# Side-chain swaps in a minibinder against a putative thioesterase domain

The target was a protein from Chloroflexota annotated as containing a putative thioesterase domain, and the designs were small helical binders of 71 residues.

Target sequence: MHDYTEAAAALQVTFDHEIPITGHIGIRVESYDGKRLVLSAPLKPNINHKATAFAGSLNSLVTLAGWGLIWLLLREWNISATTVIQDSACNYRRPVTRDFTATCVKPDEAELAYFARMLREKGRARLELQAEMRENDLVAVSFSGRYVVHVHQA

Starting binder: SYGNVSPKAQRVIDGTREALRNAKSLDEQQEVALDALEALWETESEFSDRDVKGLKKFLFDALGAVLRAKR

The site combined a helical stretch of the target, from E109 to K122, with neighbouring strands carrying R126, E128 and R146. Y114 and M118 offered nonpolar surface among many charged side chains. The binder faced this site with its second and third helices.

No experiments stand behind what follows: every structure and binding outcome is a computed prediction. Each variant was made from the running best, initially the starting binder, and compared with it. Residues numbered up to 71 belong to the binder, and higher numbers to the target.

## F60->P and R71->K

What F60->P and R71->K did to predicted binding was weaken it. F60, in the third helix, had rested against the target's A110, E111 and Y114, while the terminal R71 had no lasting partner. The variant could not be placed reliably on the target. Proline removes the aromatic ring and interrupts helical hydrogen bonding, making it the likelier cause, though the swaps were not separated.

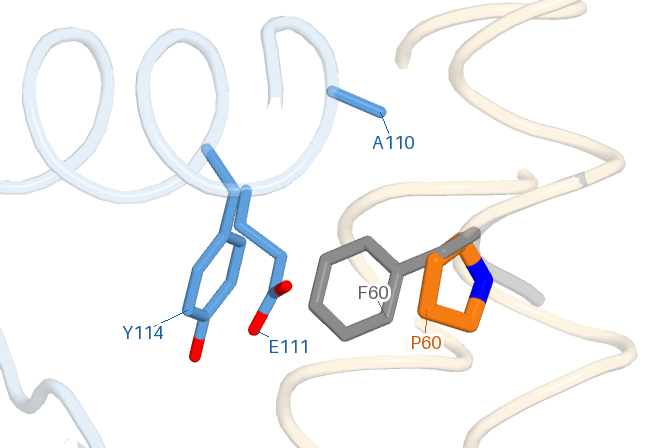
F60->P overlaid on the earlier pose, with the old side chain gray, the new one orange and target residues A110, E111 and Y114 blue. Only one of the repeated predictions is pictured each time, with dashes for its possible hydrogen bonds; the text follows the consensus of the predictions, so the two can differ.

## E42->Q and L67->F

Edited by E42->Q and L67->F, the binder was predicted to bind less strongly. E42, in the second helix, had formed a salt bridge with the target's R126, and L67, in the third, had grazed E109, A110 and A113. No dependable pose emerged. Either the lost charge or the bulkier ring could have been responsible.

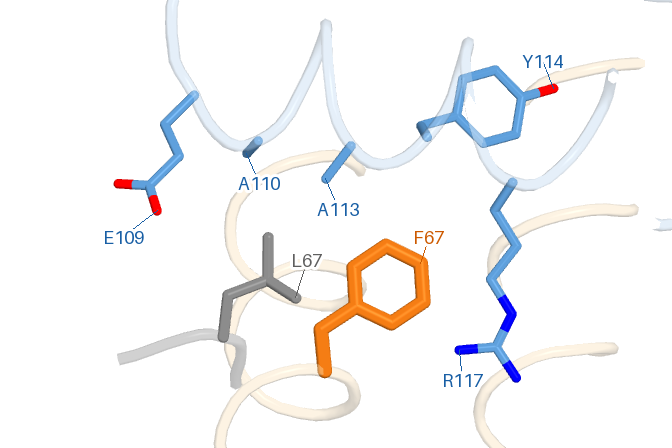
L67->F beside target residues E109, A110, A113, Y114 and R117.

## L63->P

L63->P was expected to weaken binding. The leucine had lain against the target's A110 and Y114, and with proline the binding arrangement became uncertain. Proline probably both removed that nonpolar contact and distorted the third helix.

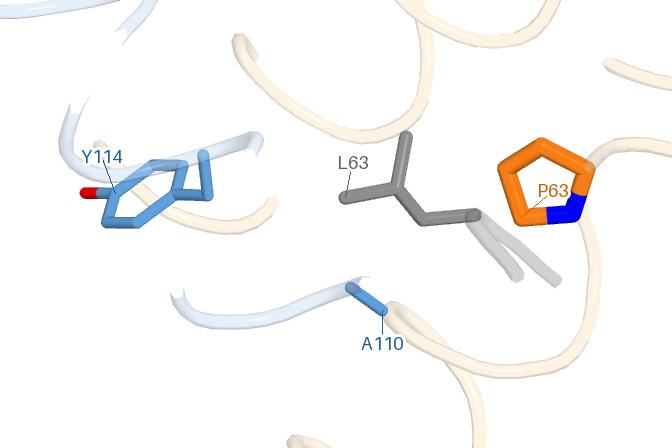
L63->P overlaid on the earlier pose, with target residues A110 and Y114.

## E31->W, W41->F and K56->Y

What E31->W, W41->F and K56->Y did together was weaken modelled binding. E31 and K56 had formed salt bridges with the target's R117 and E128, and W41 had covered R126, L127 and R146. The variant had no trustworthy pose. Removing charges and shrinking a ring all at once left the blame unassigned.

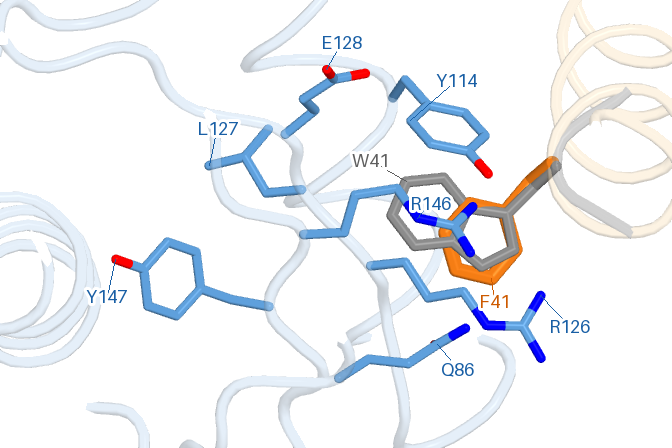
W41->F overlaid on the earlier pose, with target residues including Y114, R126, L127 and R146.

## K56->V

With K56->V alone, the binder was predicted to hold the target less strongly. Lysine had reached from the third helix to the target's E128, whereas the valine variant found no clear placement. Valine is short, uncharged and a poor helix former, so the lost salt bridge, a less stable helix or both may have mattered.

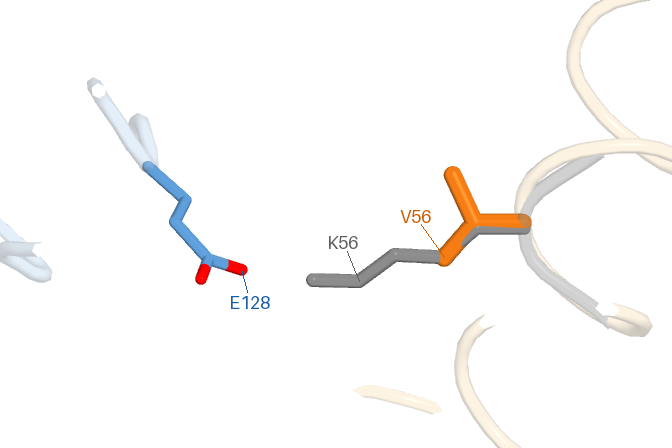
K56->V overlaid on the earlier pose, with target residue E128.

## F60->W

F60->W was expected to weaken binding. Phenylalanine had fitted against the target's A110, E111 and Y114, but tryptophan gave no reliable complex. Being aromatic was apparently not enough, and the wider double ring may have been too large for this spot.

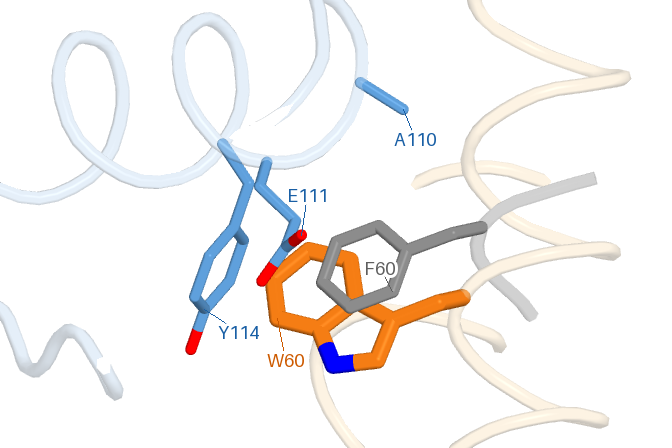
F60->W beside target residues A110, E111 and Y114.

## L34->A and R71->Y

What L34->A and R71->Y did to computed binding was weaken it. L34, in the second helix, had nestled among the target's Y114, R117 and M118, while R71 had no consistent contact. The variant's placement was uncertain. Cutting leucine back to a methyl group was the more plausible cause, although it was not tested alone.

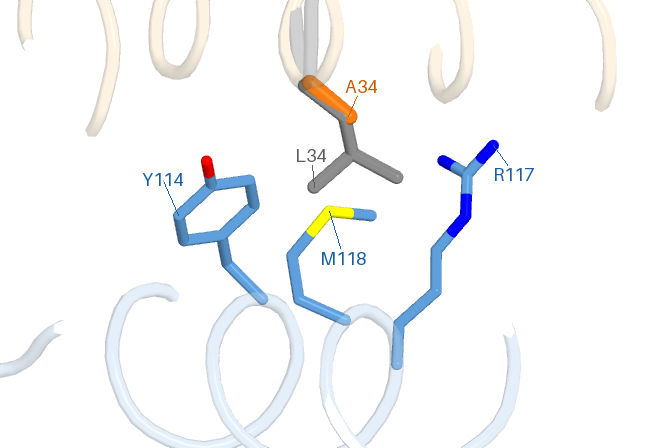
L34->A beside target residues Y114, R117 and M118.

## F60->V

Carrying F60->V, the binder was predicted to bind less strongly, and no convincing pose was found. Valine kept the position hydrophobic but probably could not span the target's A110, E111 and Y114 as the ring had. With the tryptophan result, this suggested a preference for a particular size and shape.

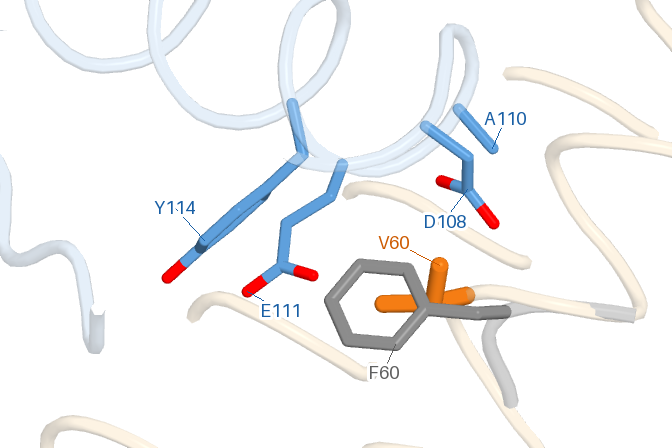
F60->V beside target residues D108, A110, E111 and Y114.

## L37->S and E44->K

L37->S and E44->K together were expected to weaken binding. In the second helix, L37 had touched the target's Y114, and E44 had paired with R146 while lying near the like-charged E128. The variant lacked a dependable pose. Lysine might have suited E128, but it could have been repelled by R146, and serine offered Y114 little nonpolar surface. The starting binder remained the running best.

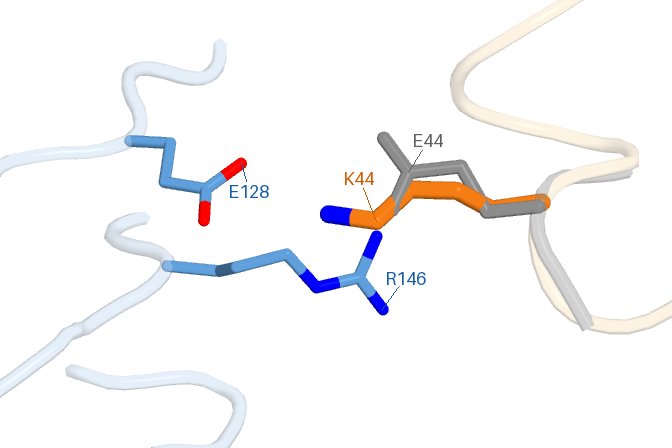
E44->K overlaid on the earlier pose, with target residues E128 and R146.

## L34->F

What L34->F did to predicted binding was strengthen it greatly. Leucine had contacted the target's Y114, R117 and M118; phenylalanine lay against A113, Y114 and R117, and the binder shifted on the site. L37 gained a hydrogen bond to Y114 involving the backbone, and L67 settled against E109. There were costs: E38 lost its salt bridge to R124 and approached the like-charged E121, and W41 left L127 and R146.

Because this swap stood alone, it earned the credit. A broad, flat ring plausibly suited the surface formed by a tyrosine, an alanine and the stem of an arginine. This variant became the running best.

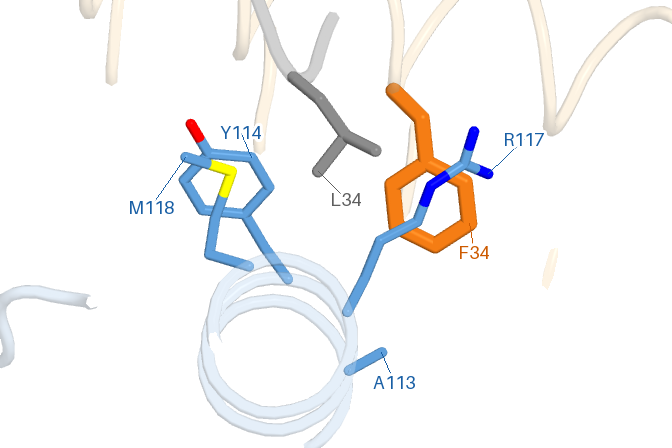
L34->F beside target residues A113, Y114, R117 and M118.

## D35->K, E38->Q and F60->Y

Edited by D35->K, E38->Q and F60->Y, the binder was predicted to bind more strongly. D35 had only brushed the target's R117, and K35 had no regular partner. E38 had formed a salt bridge with K122 but sat near E121; neutral Q38 instead touched M118 and made a hydrogen bond to Y114 involving the backbone. Y60 kept the contacts of F60. Elsewhere, W41 gained a backbone hydrogen bond with R126 and E44 paired with R146, while L37 lost its hydrogen bond.

Relieving repulsion from E121 may have helped, but no swap was isolated. All three were carried into the new running best.

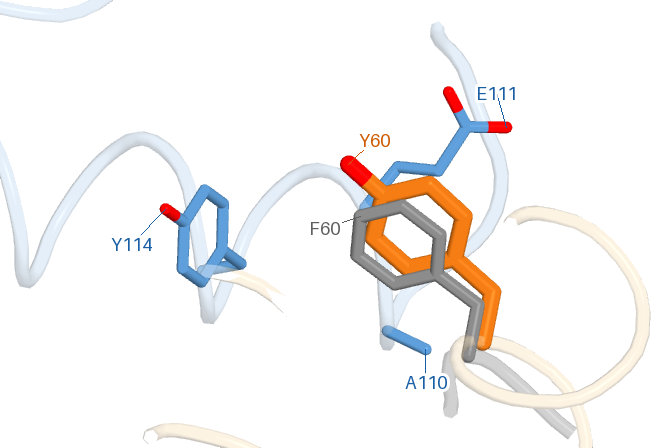
F60->Y beside target residues A110, E111 and Y114.

## F34->E, L37->V and K56->R

F34->E, L37->V and K56->R were expected to weaken binding severely. F34 and L37 had both pressed on the target's Y114, with F34 also covering R117, while K56 was by then only just reaching E128. No reliable pose remained. Arginine preserved the charge at 56, so the loss of nonpolar cover over Y114 seemed the likelier explanation.

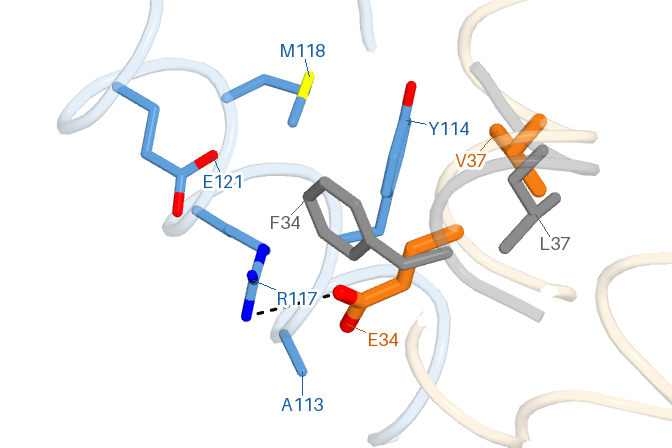
F34->E and L37->V beside target residues A113, Y114, R117, M118 and E121.

## E31->P, Y60->A and R71->E

What E31->P, Y60->A and R71->E did to modelled binding was weaken it sharply. E31 had paired with the target's R117, Y60 had covered A110, E111 and Y114, and R71 now had a salt bridge to E109. The variant could not be positioned with any certainty. Each swap had a plausible cost: proline in a helix, a missing ring, and an acid replacing the partner of an acid.

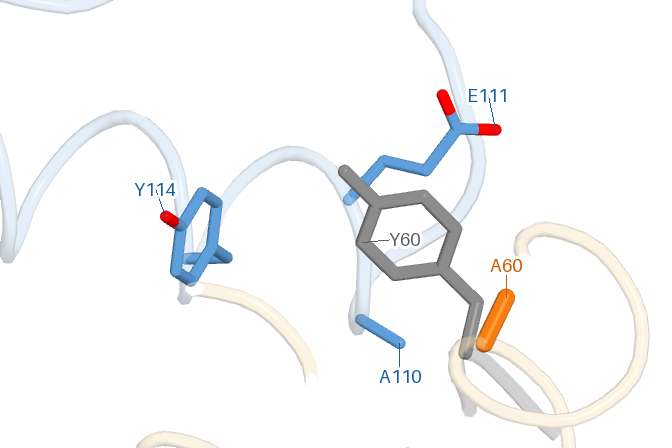
Y60->A overlaid on the earlier pose, with target residues A110, E111 and Y114.

## L63->Y and L67->P

With L63->Y and L67->P, the binder was predicted to bind far less strongly. L63 had sat against the target's A110, whereas tyrosine contacted A113 and Y114. Proline lost the contact L67 had made with E109, and the salt bridge from R71 to E109 also disappeared. Proline may have disturbed the end of the third helix, so tyrosine's own effect remained unclear.

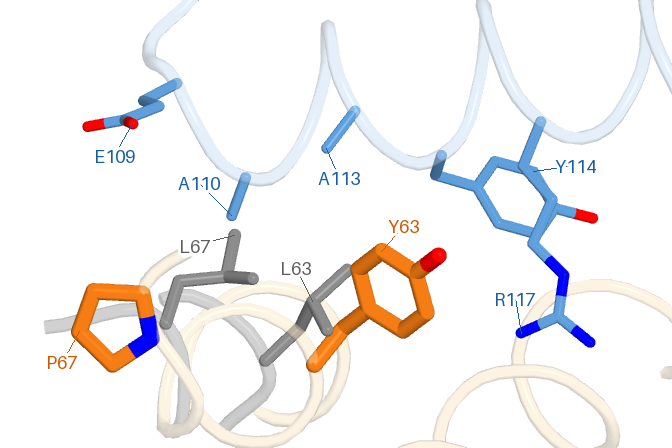
L63->Y and L67->P beside target residues E109, A110, A113, Y114 and R117.

## Q38->L and E44->D

Q38->L and E44->D were expected to weaken binding greatly. Leucine kept contact with the target's M118 and added K122, but lost the hydrogen bond to Y114. The shorter aspartate paired with R126 instead of R146, and W41 left Y114 while picking up M118 and R124. The new contacts evidently did not compensate, perhaps because the binder engaged Y114 less well.

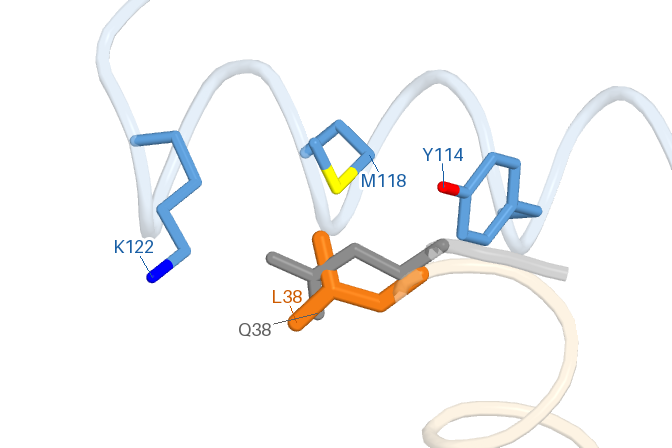
Q38->L beside target residues Y114, M118 and K122.

## L63->A

What L63->A did to predicted binding was weaken it greatly. Leucine had packed against the target's A110, which alanine scarcely reached, and a new contact from L67 to A110 did not make up for it. Alanine favors helices, so the loss probably reflected missing nonpolar bulk. A small target residue can need a sizeable partner to fill the space above it.

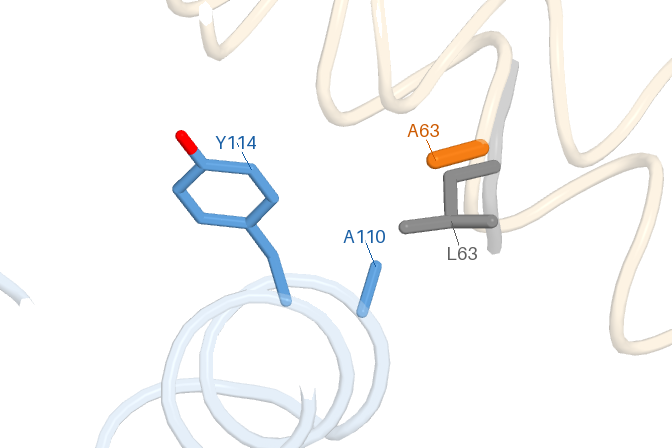
L63->A beside target residues A110 and Y114.

## Q30->E and D49->E

Edited by Q30->E and D49->E, the binder was predicted to bind more strongly. Q30, in the second helix, had only skimmed the target's R117; glutamate, similar in size but charged, formed a salt bridge with it. Position 49, in the third helix, had no lasting target contact before or after. The new ion pair was the likelier explanation, though an indirect effect of E49 could not be excluded. Both swaps entered the running best.

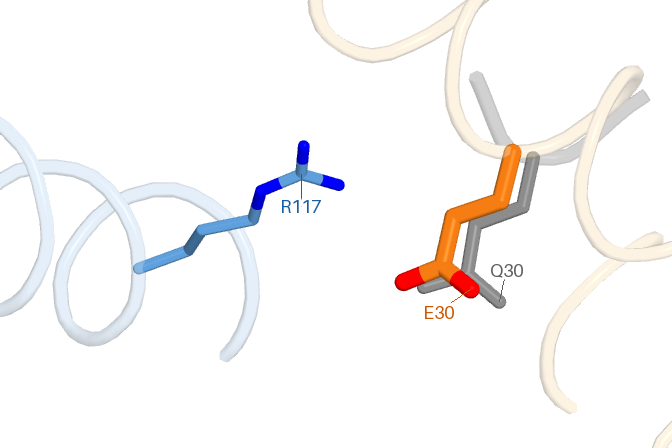
Q30->E beside target residue R117.

## L37->N and R71->S

L37->N and R71->S were expected to weaken binding substantially. Asparagine still touched the target's Y114, but offered a polar amide where leucine had offered hydrocarbon. Serine lost the salt bridge to E109, and W41 lost a contact it had regained with R146. Either swap could have contributed.

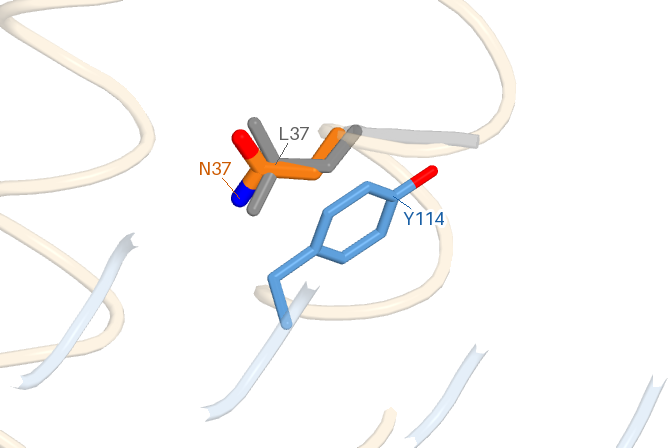
L37->N beside target residue Y114.

## E44->F

What E44->F did to computed binding was weaken it sharply. Glutamate had formed a salt bridge with the target's R146, which phenylalanine hardly touched. Aromatic rings can stack on arginine, but this position appeared to need a charge with enough reach, consistent with the lysine and aspartate variants.

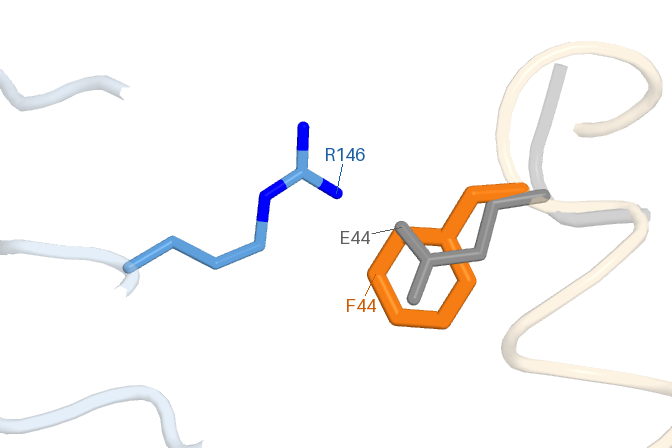
E44->F beside target residue R146.

## The overall best design

The best design carried Q30->E, L34->F, D35->K, E38->Q, D49->E and F60->Y. It was predicted to bind far more strongly than the starting binder, and its interface was modelled with confidence.

Final binder: SYGNVSPKAQRVIDGTREALRNAKSLDEQEEVAFKALQALWETESEFSERDVKGLKKFLYDALGAVLRAKR

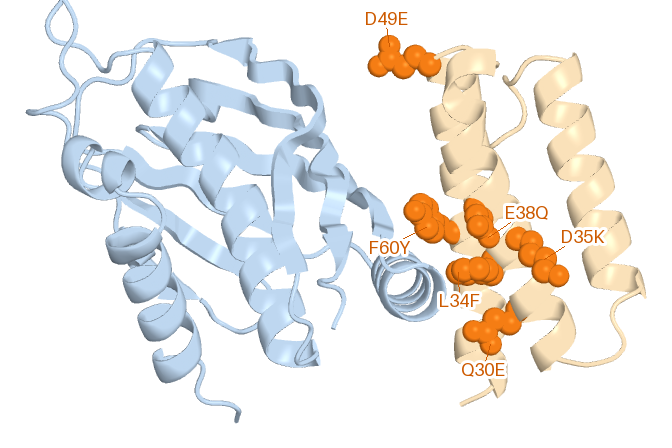
The final complex, with the target pale blue, the binder pale orange and side chains that differ from the start as orange spheres.

## What this target wants from a binder

The predictions favored surrounding the target's Y114 with well-fitted side chains. In the final design, binder residues F34, L37, Q38, W41, Y60 and L63 all touched it. The clearest preferences were phenylalanine at 34, which also covered R117 and M118, a single aromatic ring at 60 against A110 and E111, and leucine at 63 over A110. Leucine at 37, hydrogen-bonding glutamine at 38 and tryptophan at 41, which extended to R126 and R146, were supported only by variants with several swaps.

Around this core, the predictions favored complementary charges on long side chains: binder glutamates at 30 and 31 for the target's R117, glutamate at 44 for R146, lysine at 56 for E128, and arginine at 71 for E109. Of these, only 44 and 56 were tested alone.

The predictions argued against proline in the contacting helices, smaller side chains at 34, 60 or 63, tryptophan at 60, and hydrophobic replacements for the charges at 44 and 56. More tentatively, they disfavored polar residues at 37 and an acid at 38 near the target's E121.